Client: The target is a sigma factor-like helix-turn-helix DNA-binding protein from the Brucella/Ochrobactrum group, possibly just one domain: MKIHHDAHREMVRLFQEGASMREIGTAFSVSRQRVSQIVRRAGVQDARSRYEARRRLESLRLHKEKQAKRDLTALALFGCTVEQHEELLEIGRSMMKGGASIDQTPTRAWQAQRQKARVRNIEWELSLWDWWMVWKWSGKWDMRGRGTGYMMCRFGDAGPYSLDNIYIATGSHNAALRKILRDQMHDTM

The starting design is a 65-residue minibinder: MSRLEKVLKNQQIVQLFIEFVGKALSKKTDESEQEKIKVIFEIINRSREGKLDPEEALEIVKELI

The two are predicted to dock like this:
């Protein structure tokens, strides 16, 4: 007998569309109590909606937790925000697409320079972002390199790698400045 | 101006200075040019030390170059 199945399905459909149990009971000539029994037995829609809402909230919670961990990691490793680190990773990807090695990219170059300073017992105070901004604003990033290329120098070849003690120049510029400025930089030698 | 912005303005001044030194080196550097280099370096140091406003230092250096 299929008759009750079709009628029950239509009652559930009307309830889902916002009809009251009394309105449905009137339409199908059954009691409100009977409609309630039918809708409760077929309560899959209310349960599904609640399941989907719970799933969405849990997905958002997991996403927010993952984002917070990424922020802490970027701060710990690079001294900058995730957004700043990701911008430099994108610059690095663009450079590698143009033929550069990964070691020539900003993040890796910063890490290598910091490690070289550590080996030489030179204090390193530059976050990844501060170091990059100095290169970017110098306009010399594309000319970075040993020999006739630009490098990050310290005033008087002394002190820390810090924002107030660095500049971008070639080795030739640095050598010339040491000659001309000898008395102003090393009066006691 | 933020600490980073002050440092970056001072870097702009240093880059002008480095270009000036490069031009002086490509031809014979006389005593007058060496004295300018010494004066500009002192202006840069005063700005780095917070004893001179970086925008004011930039204008002075531009006049000397």
């Amino acid at each position: 007998m299929k008759i009750h199945h079709d009628a029950h399905r239509e009652m559930v459909r009307l309830f889902q569309e916002g009809a009251s149990m009394r309105e449905i009971g009137t339409a199908f000539s059954v009691s409100r109590q009977r409609v309630s029994q039918i809708v409760r037995r077929a309560g899959v829609q209310d349960a599904r909606s609640r399941y989907e809402a719970r799933r969405r909230l849990e997905s958002l919670r997991l996403h927010k937790e993952k984002q917070a961990k990424r922020d802490l990691t970027a701060l710990a490793l690079f001294g900058c925000t995730v957004e700043q680190h990701e911008e430099l990773l994108e610059i690095g990807r663009s450079m590698m697409k143009g033929g550069a090695s990964i070691d020539q990219t900003p993040t890796r170059a910063w890490q290598a320079q910091r490690q070289k300073a550590r080996v030489r017992n030179i204090e390193w105070e530059l976050s990844l972002w501060d170091w990059w901004m100095v290169w970017k604003w110098s306009g010399k990033w594309d000319m970075r390199g040993r020999g006739t290329g630009y490098m990050m120098c310290r005033f008087g070849d002394a002190g820390p790698y810090s924002l107030d003690n660095i500049y971008i120049a070639t080795g030739s510029h640095n050598a010339a400045l040491r000659k001309i400025l000898r008395d102003q930089m090393h009066d006691t030698m | 101006m933020s600490r980073l912005e002050k440092v970056l303005k001072n870097q702009q001044i240093v880059q002008l200075f480095i270009e000036f030194v490069g031009k002086a080196l490509s031809k014979k550097t006389d005593e007058s040019e060496q004295e300018k280099i010494k004066v500009i370096f002192e202006i840069i140091n005063r700005s780095r030390e917070g004893k001179l406003d970086p925008e004011e230092a930039l204008e002075i250096v531009k006049e000397l170059i």

Where do they meet?

Consultant: The binder's first two helices lie across target helices around W137 and L177, the strand from I166 to A169, and nearby loops. Residues numbered above 65 are the target's; the rest are the binder's. Every structure and outcome here is computed, with nothing measured.

Client: Round one is L8V with K38R. L8 rests against M133, V134 and W137, and K38 contacts Q184. Which binds more strongly, variant or original?

Consultant: The original, by prediction, so it stays. The variant yields no reliable bound structure, leaving the cause unclear.

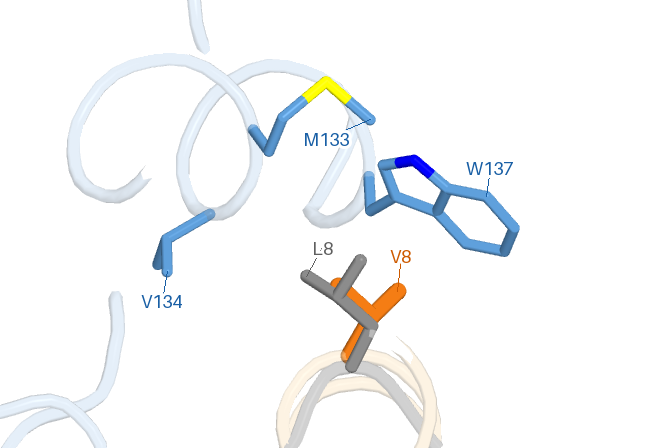
L8V beside target M133, V134 and W137, with old side chains gray, new ones orange and target residues blue in all close-ups. Each close-up shows one of several predicted models, with close polar atoms joined by dashes; the text goes by what most predictions agree on, which may be fewer bonds.

Client: Next come V7N and I18F. V7 touches L163, while I18 meets A169, H173 and L177. Would the binder hold more firmly?

Consultant: Far more firmly, the prediction says, making this the best design so far. N7 hydrogen-bonds to the backbone of L163 and I166, F18 adds Y167, and R3 gains a salt bridge with D164, though Q11 and Q15 each lose a backbone bond. An amide satisfying exposed backbone and a ring covering more surface could both contribute.

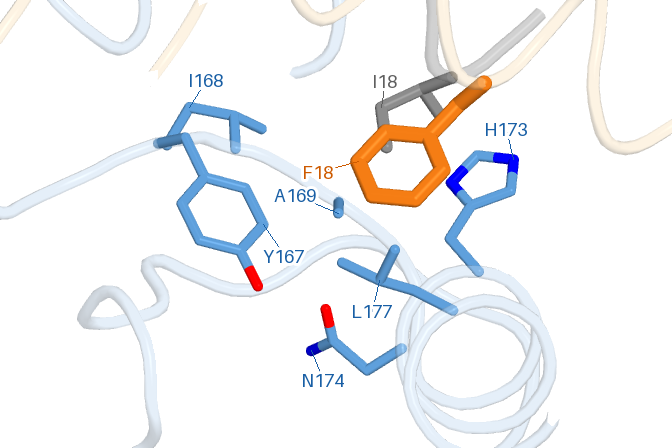
I18F among target Y167, A169, H173 and L177.

Client: Do L4V and N7I strengthen binding? L4 lies against M133 and L163, and N7 makes those backbone bonds.

Consultant: No, predicted binding weakens sharply, and both are dropped. V4 loses steady contact, and I7 touches L163 but has no polar side chain to bond with. Lost reach and lost hydrogen bonds probably both matter.

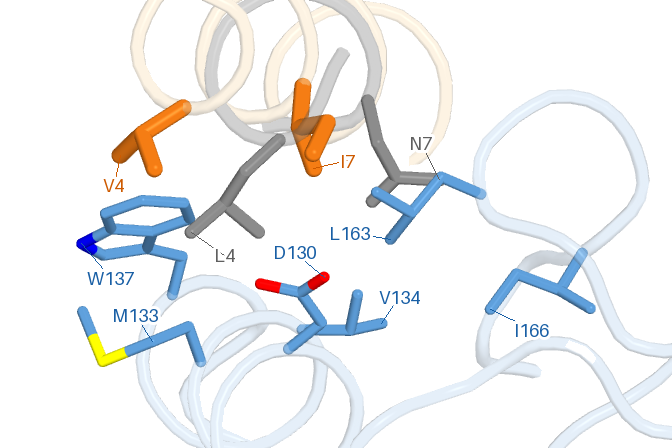
N7I and L4V near target M133, L163 and I166.

Client: How do E35R and R48K rank against the best design so far? E35 has no steady contact; R48 leans on F155 and bonds to D164's backbone.

Consultant: The variant is predicted weaker. R35 stays clear of the target, and K48 touches F155 and D164 without the hydrogen bond. Lysine may be too short to replace arginine here.

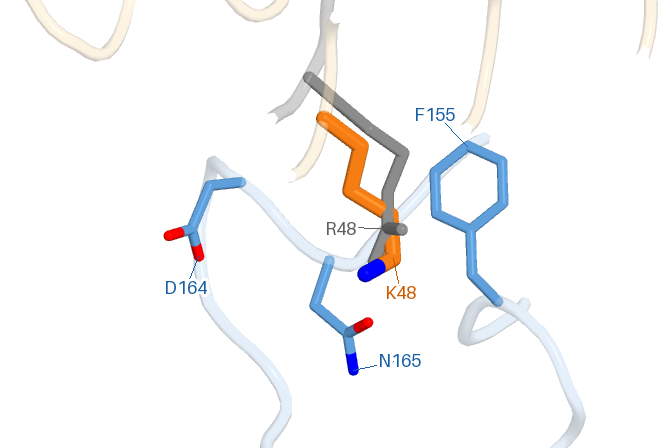
R48K near target F155, D164 and N165.

Client: Would Q11P with R48H give a firmer hold? Q11 touches S138 and bonds to I168's backbone, and R48 is as before.

Consultant: No, a much looser one is predicted, with no dependable placement on the target. Proline cannot supply glutamine's hydrogen bond and likely disrupts the first helix.

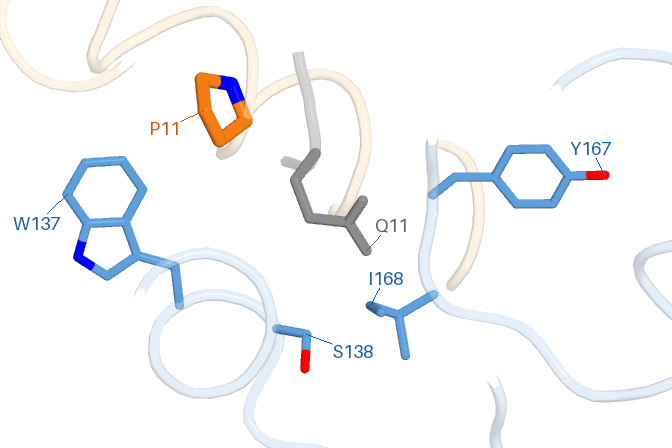
Q11P near target S138, Y167 and I168.

Client: Do F41Y, N45H and R48W improve binding? F41 sits on L177 and L181, N45 grazes F155, and R48 holds F155 and D164.

Consultant: No, modelled binding weakens. Y41 and H45 both reach F155, while W48 keeps the backbone bond and spreads along D164 to Y167. Binder I44 loses F155, so the bulkier rings may crowd that patch.

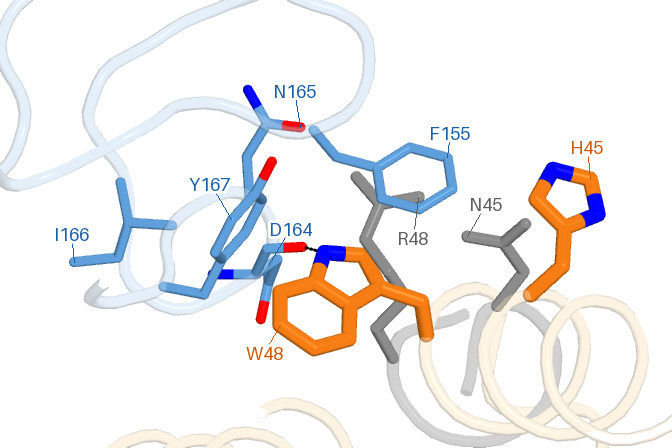
R48W and N45H near target F155, D164 and Y167.

Client: Rank Q15D with F41L. Q15 bonds to S138's backbone, and F41 still rests on L177 and L181.

Consultant: The variant appears far stronger in the prediction and becomes the best design so far. D15 forms a salt bridge with K140, L41 only brushes its neighbours, and L4 and E5 gain W137. The charge pair is a plausible reason, though a smaller residue at 41 may also let the helices settle.

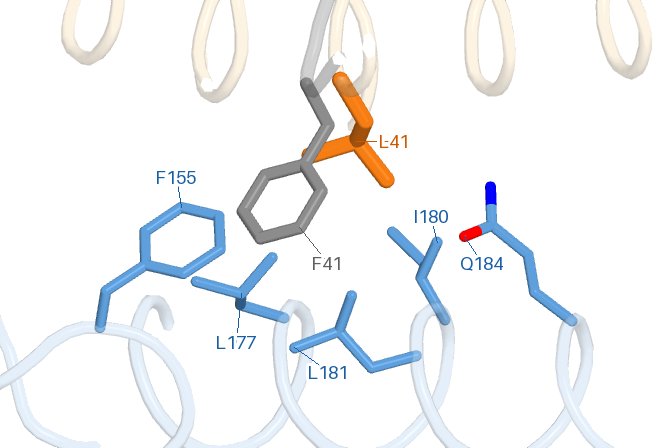
F41L near target F155, L177, I180 and L181.

Client: Would F17M, N45L and R48K tighten the grip? F17 touches L177, N45 now touches F155, and R48 bonds to both D164 and N165.

Consultant: No, the predicted grip is much looser. M17 keeps L177, L45 leaves the target, and K48 makes neither hydrogen bond. Lysine is again suspect, although the other swaps could share the cost.

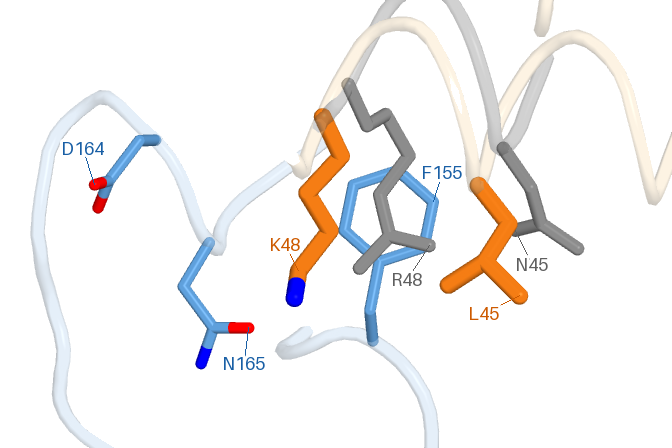
R48K and N45L beside target F155, D164 and N165.

Client: Do D30T, E49D and K51E bring stronger binding? None of the old residues steadily touches the target.

Consultant: Yes, stronger binding is predicted, and all three carry into the best design so far. The new residues make no steady contact either. V14 gains F155 as N45 loses it, but the contacts don't really explain the improvement.

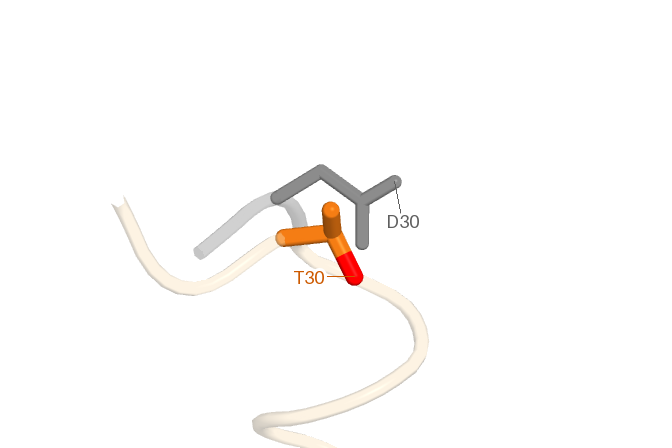
D30T, with no target residue close enough to draw.

Client: How do F18V and V21Y compare? F18 spans Y167, A169, H173 and L177, and V21 touches I180.

Consultant: The best design so far is predicted to bind much more strongly. V18 retains only H173, and Y21 has no steady partner. Valine probably underfills the ring's space, while tyrosine may not fit beside I180.

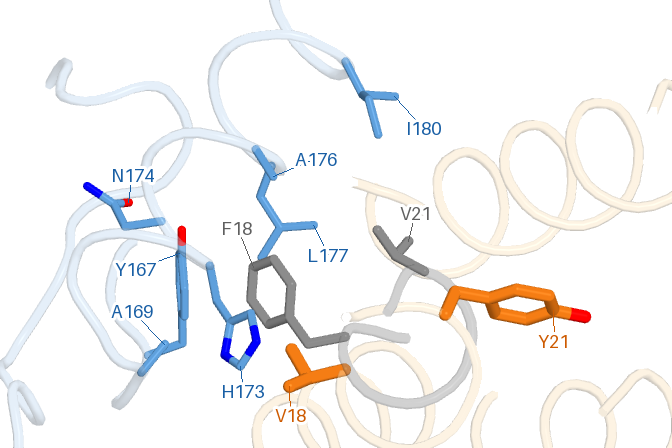
F18V and V21Y near target Y167, H173, L177 and I180.

Client: Would it hold more firmly with D15P and K38P? D15 pairs with K140, and K38 rests on Q184.

Consultant: No, far less firmly in the model. The K140 salt bridge disappears, and P38 hardly reaches Q184. A proline in each binding helix probably distorts both.

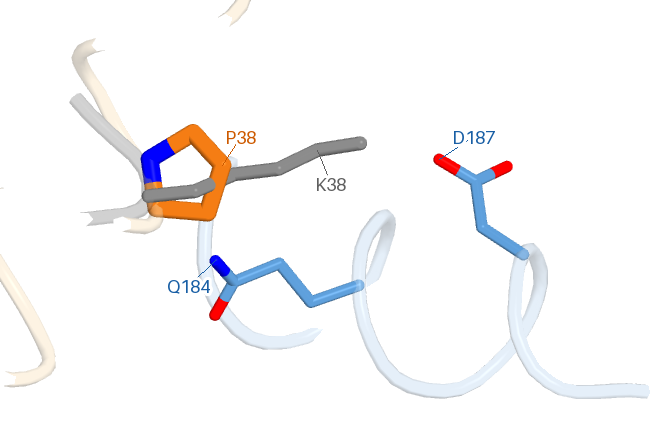
K38P near target Q184 and D187.

Client: Do L8V, V14A and V21A help? L8 touches W137, V14 touches F155 and Y167, and V21 touches I180.

Consultant: No, computed binding weakens. V8 keeps W137, but A14 loses both rings and A21 only skims I180. Shorter side chains likely bury less hydrophobic surface.

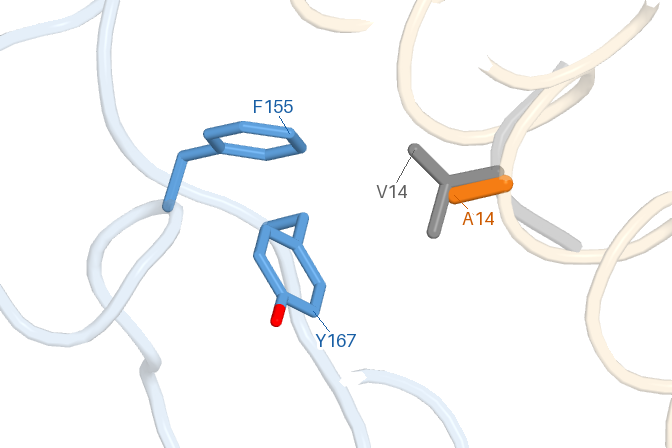
V14A near target F155 and Y167.

Client: Rank L8M with D15K, given that L8 lies on W137 and D15 pairs with K140.

Consultant: The variant is predicted weaker. M8 still meets W137, but K15 has no steady contact. Turning an attractive pair into like charges is the likelier cause.

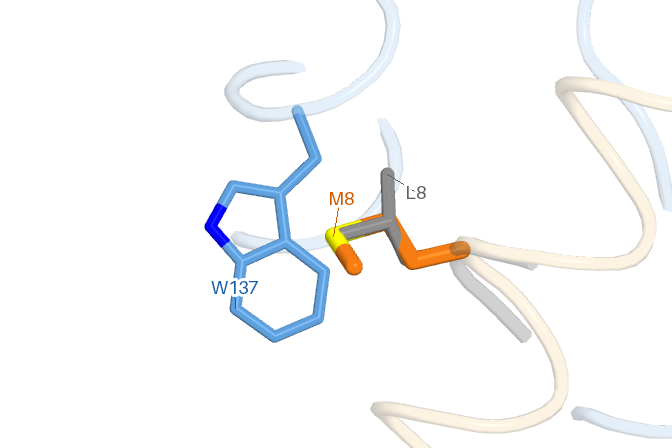
L8M beside target W137.

Client: Would E33S, R48K and I60R hold better? Only R48 has steady contacts, with F155, D164 and N165.

Consultant: No, the predicted hold is looser. S33 and R60 stay off the target, and K48 keeps only F155. Lost hydrogen bonds again fit, though R60 might also disturb the binder's fold.

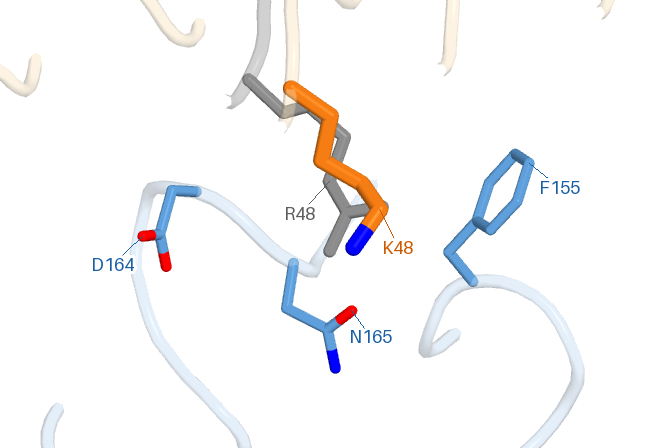
R48K alongside target F155, D164 and N165.

Client: Do R3Y and R48H strengthen binding? R3 touches L163 and pairs with D164, and R48 has those same partners as last round.

Consultant: No, predicted binding roughly matches the best design so far, which stays. Y3 keeps L163 without the salt bridge, and H48 keeps only the bond to D164's backbone. Every lysine variant lacked that bond, so it may matter more than positive charge. Tryptophan kept it in a weaker variant, so it is no guarantee.

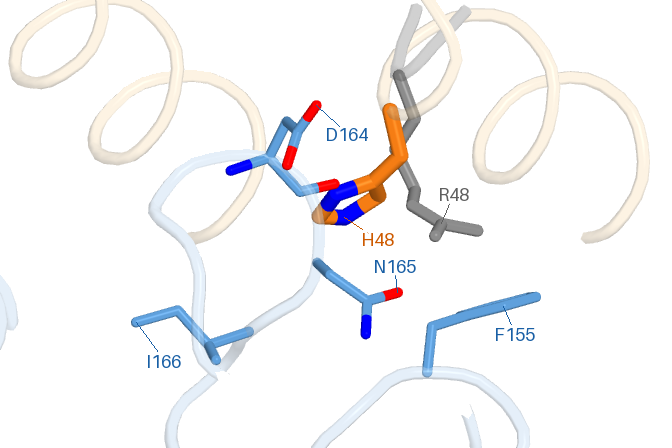
R48H near target F155, D164 and N165.

Client: How do L8H and K38D rank? L8 rests on W137, and K38 on Q184.

Consultant: They look equivalent to the best design so far in the prediction, so neither is kept. H8 stays against W137, and D38 hydrogen-bonds to Q184. Both positions seem to tolerate quite different chemistry, unless the effects cancel.

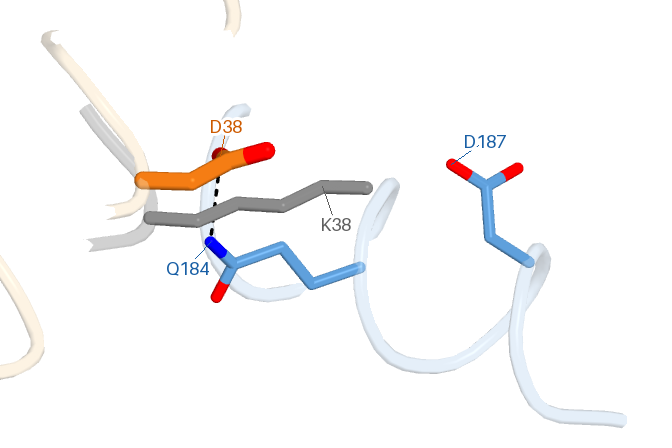
K38D near target Q184 and D187.

Client: Which design is best overall?

Consultant: The one from round nine, carrying V7N, Q15D, I18F, D30T, F41L, E49D and K51E. It is predicted to bind far more strongly than the start, with a confidently modelled interface: MSRLEKNLKNQQIVDLFFEFVGKALSKKTTESEQEKIKVILEIINRSRDGELDPEEALEIVKELI

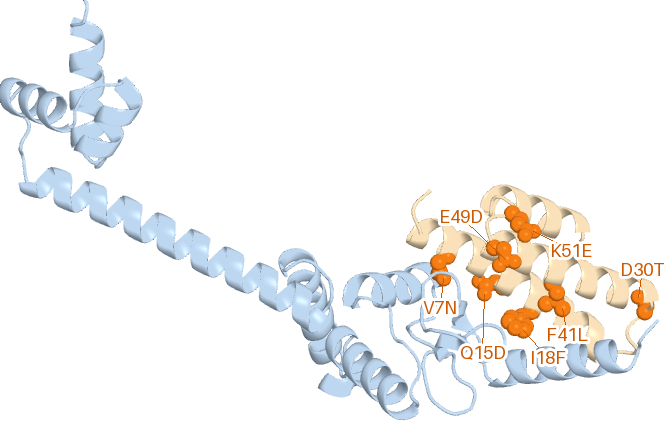
The final complex, with the target pale blue, the binder pale orange and side chains changed from the start as orange spheres.

Client: So what does this target want from a binder?

Consultant: The predictions favor polar side chains along its exposed backbone: N7 for L163 and I166, Q11 for I168, and arginine or perhaps histidine at 48 for D164. They also favor an acid at 15, facing K140.

Around these, they favor hydrophobic packing: L4 by M133 and W137, V14 on F155 and Y167, an aromatic ring at 18 between Y167 and L177, V21 on I180, and possibly a modest side chain at 41. Positions 3, 8 and 38 look more forgiving.

They disfavor prolines in the binding helices, lysine at 15 or 48, smaller side chains at 4, 14 or 18, and crowding around F155. Since every swap came with others, each preference for a single position remains an inference.